A minibinder against an Actinomycetota MoSC domain-containing protein

The starting design is a helical minibinder of 65 residues that lays its first two helices, and the loop after them, across an arginine-rich surface of a MoSC domain-containing protein from Actinomycetota. All structures and binding effects here come from computation rather than measurement.

Target: MQVLSIHIAKARRLPARPVDSVFAEEGKGLVGDRYHGTRHRHVTIQSQQRLDEAAADLGHGFDPGATRRNITVDAGDIPTAPGTRLHIGDVELEVVRVAAPCRLLDDDIGPGAAAALRRRGGSVFRILRSGTISVGDAVLPA

Starting design: NMTYDEIMDELVARARRNGFSGFTENELLFVADVVRAELPDEATIDQMAAVLERRLRELRRRRAQ

Structure prediction before any mutation:
């Protein structure tokens, strides 16, 4: 499991844009992201493999940035149990909750996208230790 | 104007006061994120709380099935 892509949205209604790396700040989130500085939503992680399954159900592909999640890993399941830990390089992360797909995904991806992404949209994590996350980094269990 | 955290904290607090204390904080935050994202930027905290409570009643009903 490794980081395939990273997306940042500067504000609530602005599109998510790809970046090659991002600084993950303990207790605050991703520098440059719209949720940076919040307590309840530091970073979201999704799986490209699960997005591909949703795309198959929809009958068309979509850019991983269209979900507005931050980190897309290549394959595997994103943990959903609160307190489960991952690390990406020096960055330590802890699951807070499932990242809920909402009906706005139907606007951005197409009709039925929110339903297709149910249980496939990844999780919200808290950052426990700062560091840089880069495309290609290994994602490992703690 | 309220920050993201102030909105989320207030929605969770209202849900707990209004009979939804059987949901965990993470479950309440899950639904609150959806409600906030789906309502217009000008939606008031009262409007968001009303939608949240409706969705929590729906979720509670589905769990009972």
């Amino acid at each position: 499991m490794q980081v395939l892509s990273i997306h940042i949205a500067k504000a609530r209604r602005l599109p998510a844009r790809p970046v090659d790396s991002v600084f993950a700040e303990e207790g605050k989130g991703l520098v440059g992201d719209r949720y940076h500085g919040t307590r309840h939503r530091h970073v979201t992680i999704q799986s490209q493999q699960r997005l591909d399954e949703a795309a198959a159900d929809l009958g068309h592909g979509f850019d991983p940035g269209a979900t507005r999640r931050n980190i897309t890993v290549d394959a595997g399941d994103i943990p959903t149990a609160p307190g489960t830990r991952l690390h990406i390089g020096d960055v330590e992360l802890e699951v807070v909750r499932v990242a809920a797909p909402c009906r706005l995904l139907d606007d951005d991806i197409g009709p039925g996208a929110a339903a297709a992404l149910r249980r496939r949209g990844g999780s919200v994590f808290r950052i426990l230790r700062s560091g840089t996350i880069s495309v290609g980094d290994a994602v490992l269990p703690a | 104007n309220m920050t993201y955290d102030e909105i989320m904290d207030e929605l969770v607090a209202r849900a707990r006061r209004n009979g939804f204390s059987g949901f965990t904080e993470n479950e309440l935050l899950f639904v609150a994120d959806v409600v906030r994202a789906e309502l217009p930027d000008e939606a008031t905290i009262d409007q968001m709380a009303a939608v949240l409570e409706r969705r929590l009643r729906e979720l509670r009903r589905r769990r009972a099935q």

On binder helix 1, Tyr4 nestles among target Tyr35, Thr38, His40 and Arg41, while Asp5 and Asp9 engage target Arg39 and His40. Helix 2 rests Phe30 against target Val98 and Ala100 and pairs Asp33 with target Arg41 and Arg97. Its far end and the following loop reach target Arg12, Arg13, Cys102 and Arg103. This design is the first lead, and each variant is built on whichever is current.

Carrying aspartate 5 to glutamate, phenylalanine 30 to aspartate, arginine 36 to glycine and valine 51 to isoleucine, the binder is predicted to bind far worse than the current lead. It has no reliable placement on the target. Charge beside target Val98 and a flexible glycine in helix 2 are both plausible liabilities, but the edits cannot be separated.

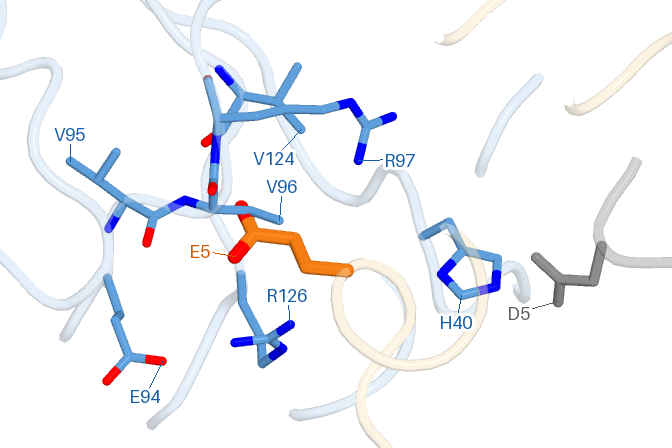
Aspartate 5 to glutamate, overlaid on the earlier pose, with the old side chain gray, the new one orange and target residues, including His40 and Arg97, blue. The close-ups each come from a single predicted structure, whose polar contacts are dashed; the text counts only contacts that most of the models share.

Computationally, the variant with aspartate 33 to tryptophan compares very unfavorably with the current lead. The aspartate forms salt bridges with target Arg41 and Arg97, and with tryptophan no dependable complex emerges. A large neutral ring probably both crowds the site and leaves those arginines without their partner.

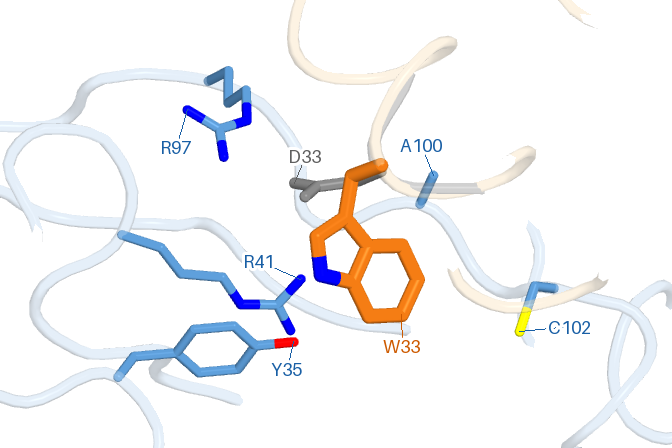
Aspartate 33 to tryptophan, overlaid on the earlier pose, with target Tyr35, Arg41 and Arg97.

For phenylalanine 30 to leucine, the model expects binding to rise sharply, and this becomes the current lead. Leucine keeps the contacts with target Val98 and Ala100, while binder Val34 now reaches target Ala100 and binder Ala37 meets target Cys102. Some packing against target Arg97 and Arg13 is lost, but the smaller side chain seems to let helix 2 seat better.

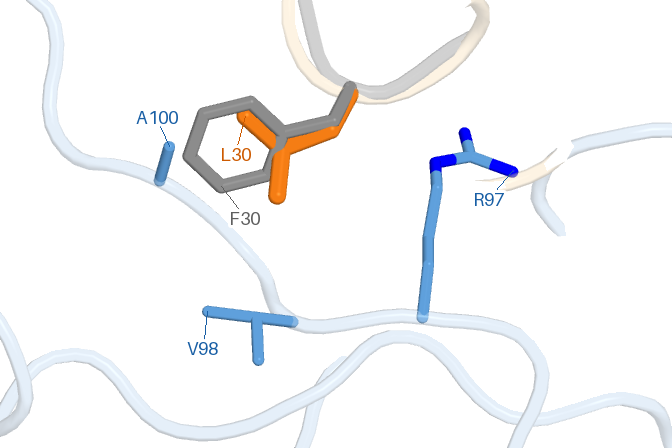
Phenylalanine 30 to leucine, with target Arg97, Val98 and Ala100.

Applied to the current lead, aspartate 5 to glutamate strongly disfavors predicted binding. In the lead, the aspartate hydrogen-bonds to the backbone of target Arg39 and His40. Glutamate makes a salt bridge with that arginine but leaves the histidine, as do binder Tyr4, Asp9 and Leu29. The extra methylene may prop the binder away from this loop.

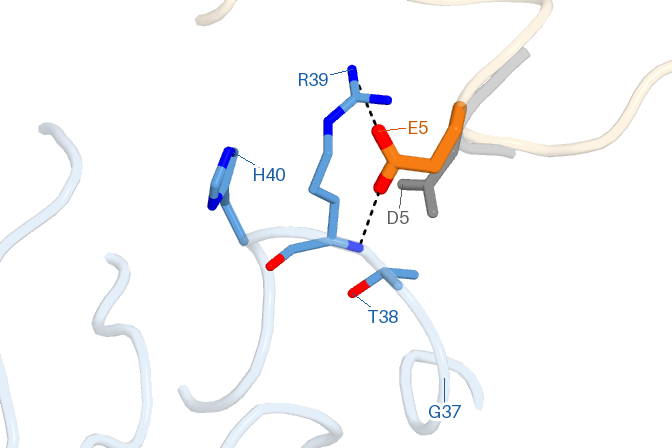
Aspartate 5 to glutamate, with target Thr38, Arg39 and His40.

When glutamate 27 to aspartate, leucine 30 to glutamine, arginine 36 to histidine and alanine 37 to glutamate are applied, modelled binding strengthens, and all four pass into the current lead. Binder Glu37 adds salt bridges to target Arg13 and Arg68, and binder His36 offers target Arg12 a hydrogen bond in place of a like charge. Binder Gln30 still lies against target Val98 and Ala100, and binder Asp27 makes no lasting contact. Better charge matching is the likely reason, though no edit is isolated here.

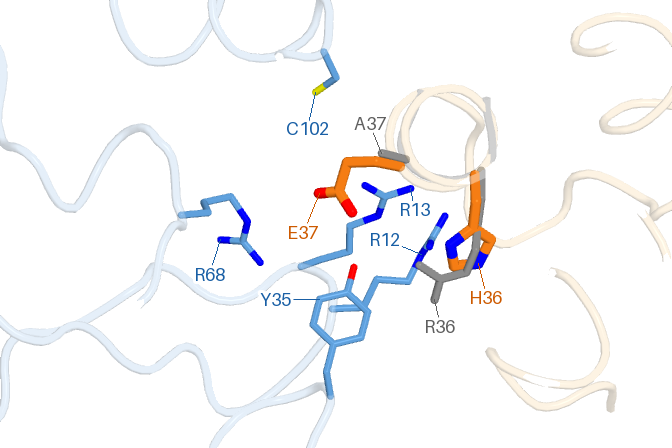
Alanine 37 to glutamate and arginine 36 to histidine, with target Arg12, Arg13 and Arg68.

If tyrosine 4 to glutamine, valine 34 to methionine, leucine 39 to aspartate and arginine 55 to tyrosine are introduced, binding is expected to weaken greatly. The variant finds no convincing position. Losing the ring of binder Tyr4 and its hydrogen bond to target Arg97 is one suspect among several.

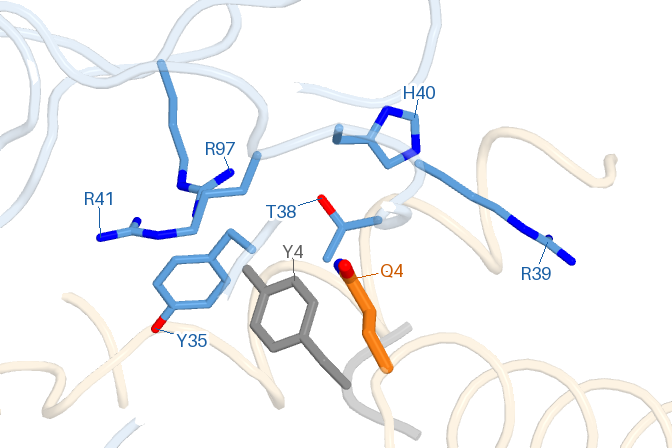
Tyrosine 4 to glutamine, with target Tyr35, His40, Arg41 and Arg97.

Carrying asparagine 26 to aspartate, leucine 29 to tyrosine, valine 34 to glycine and arginine 55 to lysine, the binder has far worse predicted binding than the current lead. Position 26 trades its hydrogen bond to the backbone of target Val96 for contact with target Pro82. Binder Tyr29 keeps the leucine's partners, but Gly34 leaves target Ala100 and only grazes target Cys102. The lost hydrogen bond and thinner packing may both contribute.

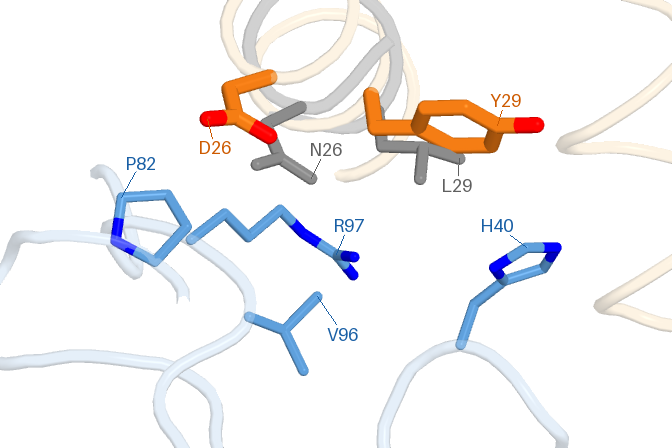
Asparagine 26 to aspartate and leucine 29 to tyrosine, with target His40, Pro82, Val96 and Arg97.

Computationally, the variant combining tyrosine 4 to methionine, asparagine 26 to phenylalanine, leucine 29 to alanine and glutamate 38 to leucine falls far short of the current lead. Its placement is unresolved. The edits remove side chains that hydrogen-bond to target Arg97, Val96 and Arg103, so the damage may be spread along the interface.

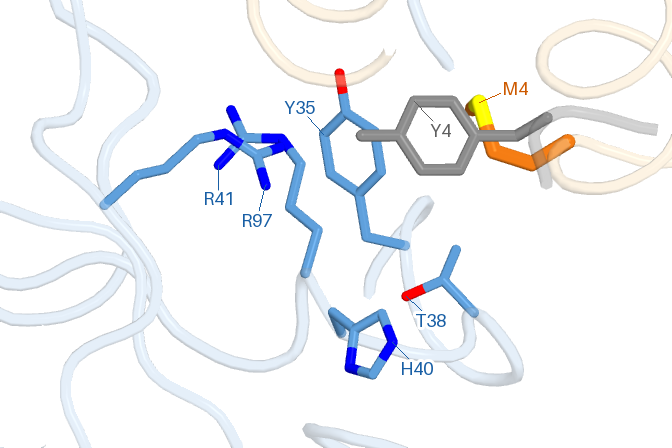
Tyrosine 4 to methionine, with target Tyr35, Thr38, His40 and Arg97.

For aspartate 5 to glutamate, glutamine 30 to leucine, histidine 36 to aspartate and aspartate 41 to glutamine, the model expects binding to fall steeply. Binder Asp36 gains a salt bridge to target Arg12, but binder Gln41 gives up those to target Arg12 and Arg13. Binder positions 4, 5, 9 and 29 all lose target His40, just as with the lone glutamate edit, which suggests that edit is again part of the trouble.

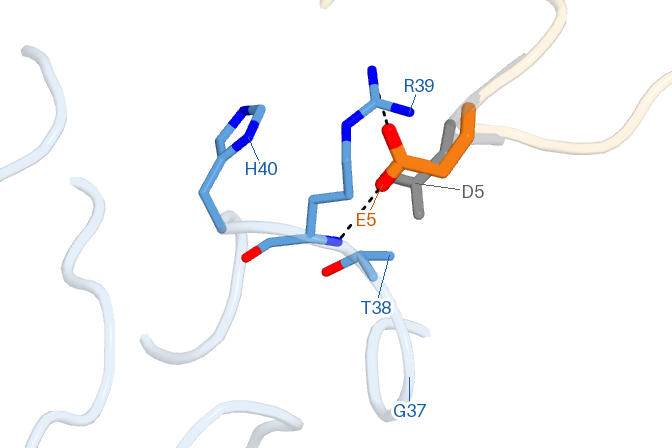
Aspartate 5 to glutamate, with target Gly37 through His40.

Applied to the current lead, tyrosine 4 to arginine disfavors computed binding. Of the tyrosine's packing partners only target Tyr35 remains, and binder Asp5 also lets go of target His40. The new positive charge sits close to target Arg41 and Arg97, which presumably repel it.

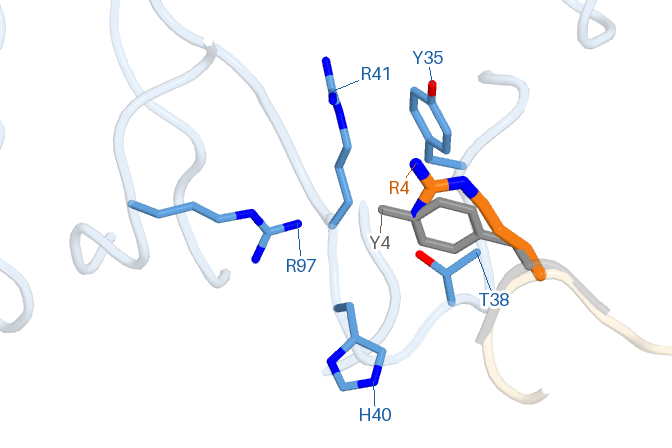
Tyrosine 4 to arginine, with target Tyr35, Arg41 and Arg97.

When aspartate 9 to isoleucine is applied, predicted binding stays about the same, and the edit is not kept. The salt bridge to target Arg39 goes, as do contacts from binder positions 4, 5 and 9 to target His40. New packing of binder Asp33 against target Arg41, and binder Arg55 against target Arg103, may compensate. So some His40 contacts appear expendable, and their loss alone cannot explain the cost of glutamate at position 5, which also pulls binder Leu29 off that histidine.

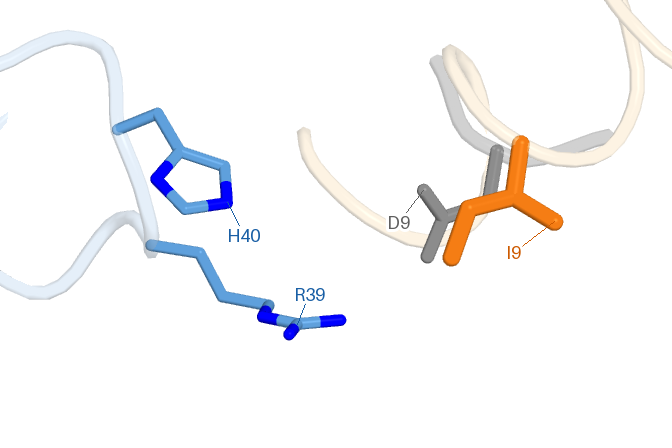
Aspartate 9 to isoleucine, with target Arg39 and His40.

If glutamine 30 to arginine, glutamate 37 to tryptophan, leucine 39 to alanine and proline 40 to histidine are introduced, binding is expected to become much weaker. No trustworthy arrangement results. Removing the acid that pairs with target Arg13 and Arg68 while adding an arginine probably suits this basic surface poorly.

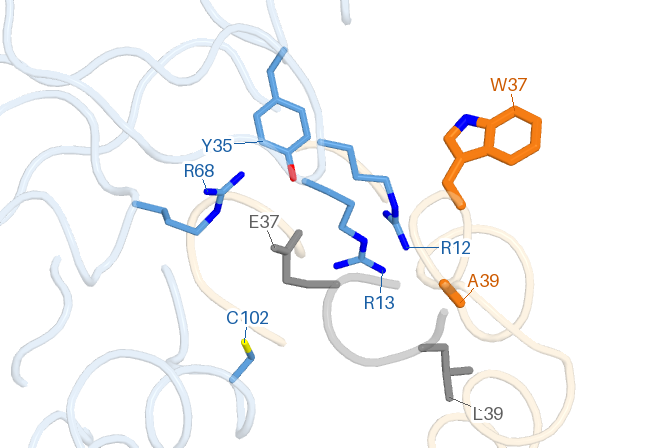
Glutamate 37 to tryptophan and leucine 39 to alanine, overlaid on the earlier pose, with target Arg12, Arg13 and Arg68.

Carrying tyrosine 4 to phenylalanine, methionine 8 to phenylalanine, leucine 29 to isoleucine and arginine 55 to lysine, the binder is predicted to bind far worse than the current lead. Binder Phe4 keeps target Tyr35 and Thr38 but loses target His40, Arg41 and the hydrogen bond to Arg97, while positions 8 and 29 retain their partners. That points toward the tyrosine hydroxyl, although contacts also shift at binder Gln30 and Glu37, and the other edits may share the blame.

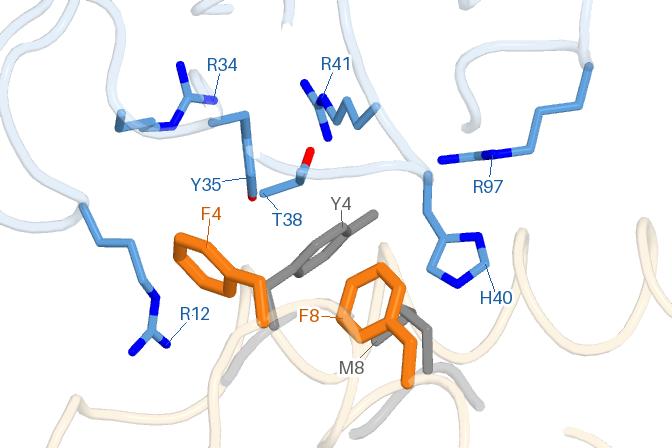
Tyrosine 4 to phenylalanine and methionine 8 to phenylalanine, with target Tyr35, Thr38, His40 and Arg97.

Computationally, the variant with glutamate 37 to proline compares unfavorably with the current lead. Proline preserves the backbone hydrogen bond to target Arg13 and the contact with target Cys102, but cannot make the salt bridges to target Arg13 and Arg68. This supports a role for the charge, though proline may also strain the helix.

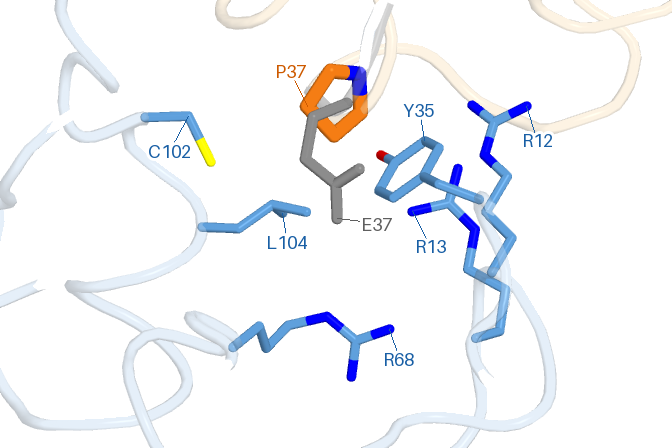
Glutamate 37 to proline, with target Arg13, Arg68 and Cys102.

For aspartate 5 to glutamate, glutamine 30 to methionine, histidine 36 to glycine and glutamate 37 to aspartate, the model expects a large drop in binding. The complex is too uncertain to read contacts from. Glutamate at position 5 is already costly by itself, and the glycine and shorter acid may loosen the end of helix 2 as well.

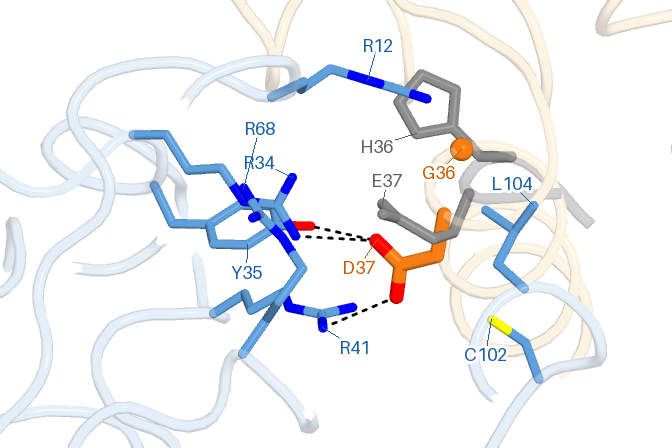
Glutamate 37 to aspartate and histidine 36 to glycine, with target Arg12, Arg68 and Cys102.

Applied to the current lead, aspartate 41 to tryptophan disfavors predicted binding. The aspartate forms salt bridges with target Arg12 and Arg13, which tryptophan merely brushes. Binder Glu37 loses its own salt bridges too, suggesting that the two acids hold this region together.

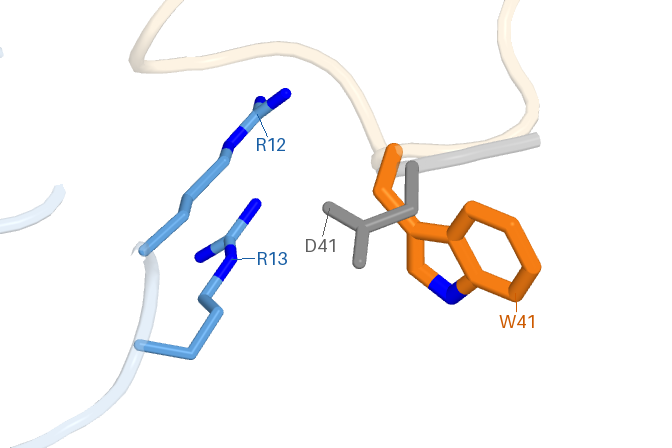
Aspartate 41 to tryptophan, with target Arg12 and Arg13.

The best design overall, predicted to bind far better than the start and with a confidently modelled interface, carries glutamate 27 to aspartate, phenylalanine 30 to glutamine (by way of leucine), arginine 36 to histidine and alanine 37 to glutamate.

Final design: NMTYDEIMDELVARARRNGFSGFTENDLLQVADVVHEELPDEATIDQMAAVLERRLRELRRRRAQ

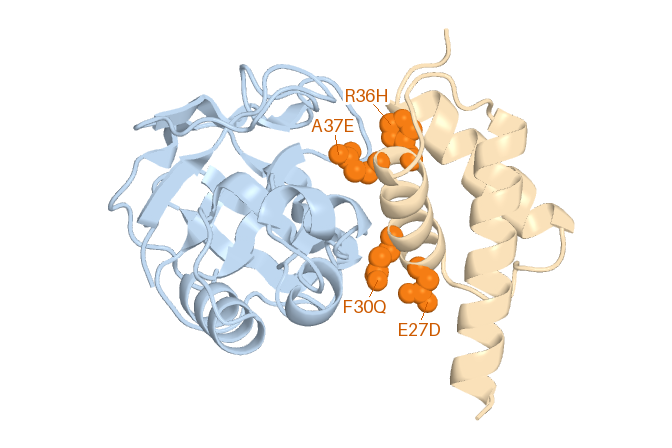
The final complex, with the target pale blue, the binder pale orange and side chains that differ from the start as orange spheres.

Against this target, the predictions favor well-placed acids on the binder: Asp33 for target Arg41 and Arg97, Glu37 for target Arg13 and Arg68, and Asp41 for target Arg12 and Arg13. On helix 1 they favor tyrosine at position 4, which both packs and hydrogen-bonds, and the short aspartate at position 5, while position 9 tolerates isoleucine. Against target Val98 and Ala100, position 30 does better with leucine than phenylalanine; glutamine there and histidine at 36 are supported only as part of a group. Binder Asn26, Leu29, Val34 and Glu38 look worth keeping, though none is tested alone. The predictions argue against lengthening the acid at 5, putting positive charge at 4, and replacing the acids at 33, 37 or 41 with bulky or helix-breaking residues, and more tentatively against glycine in helix 2.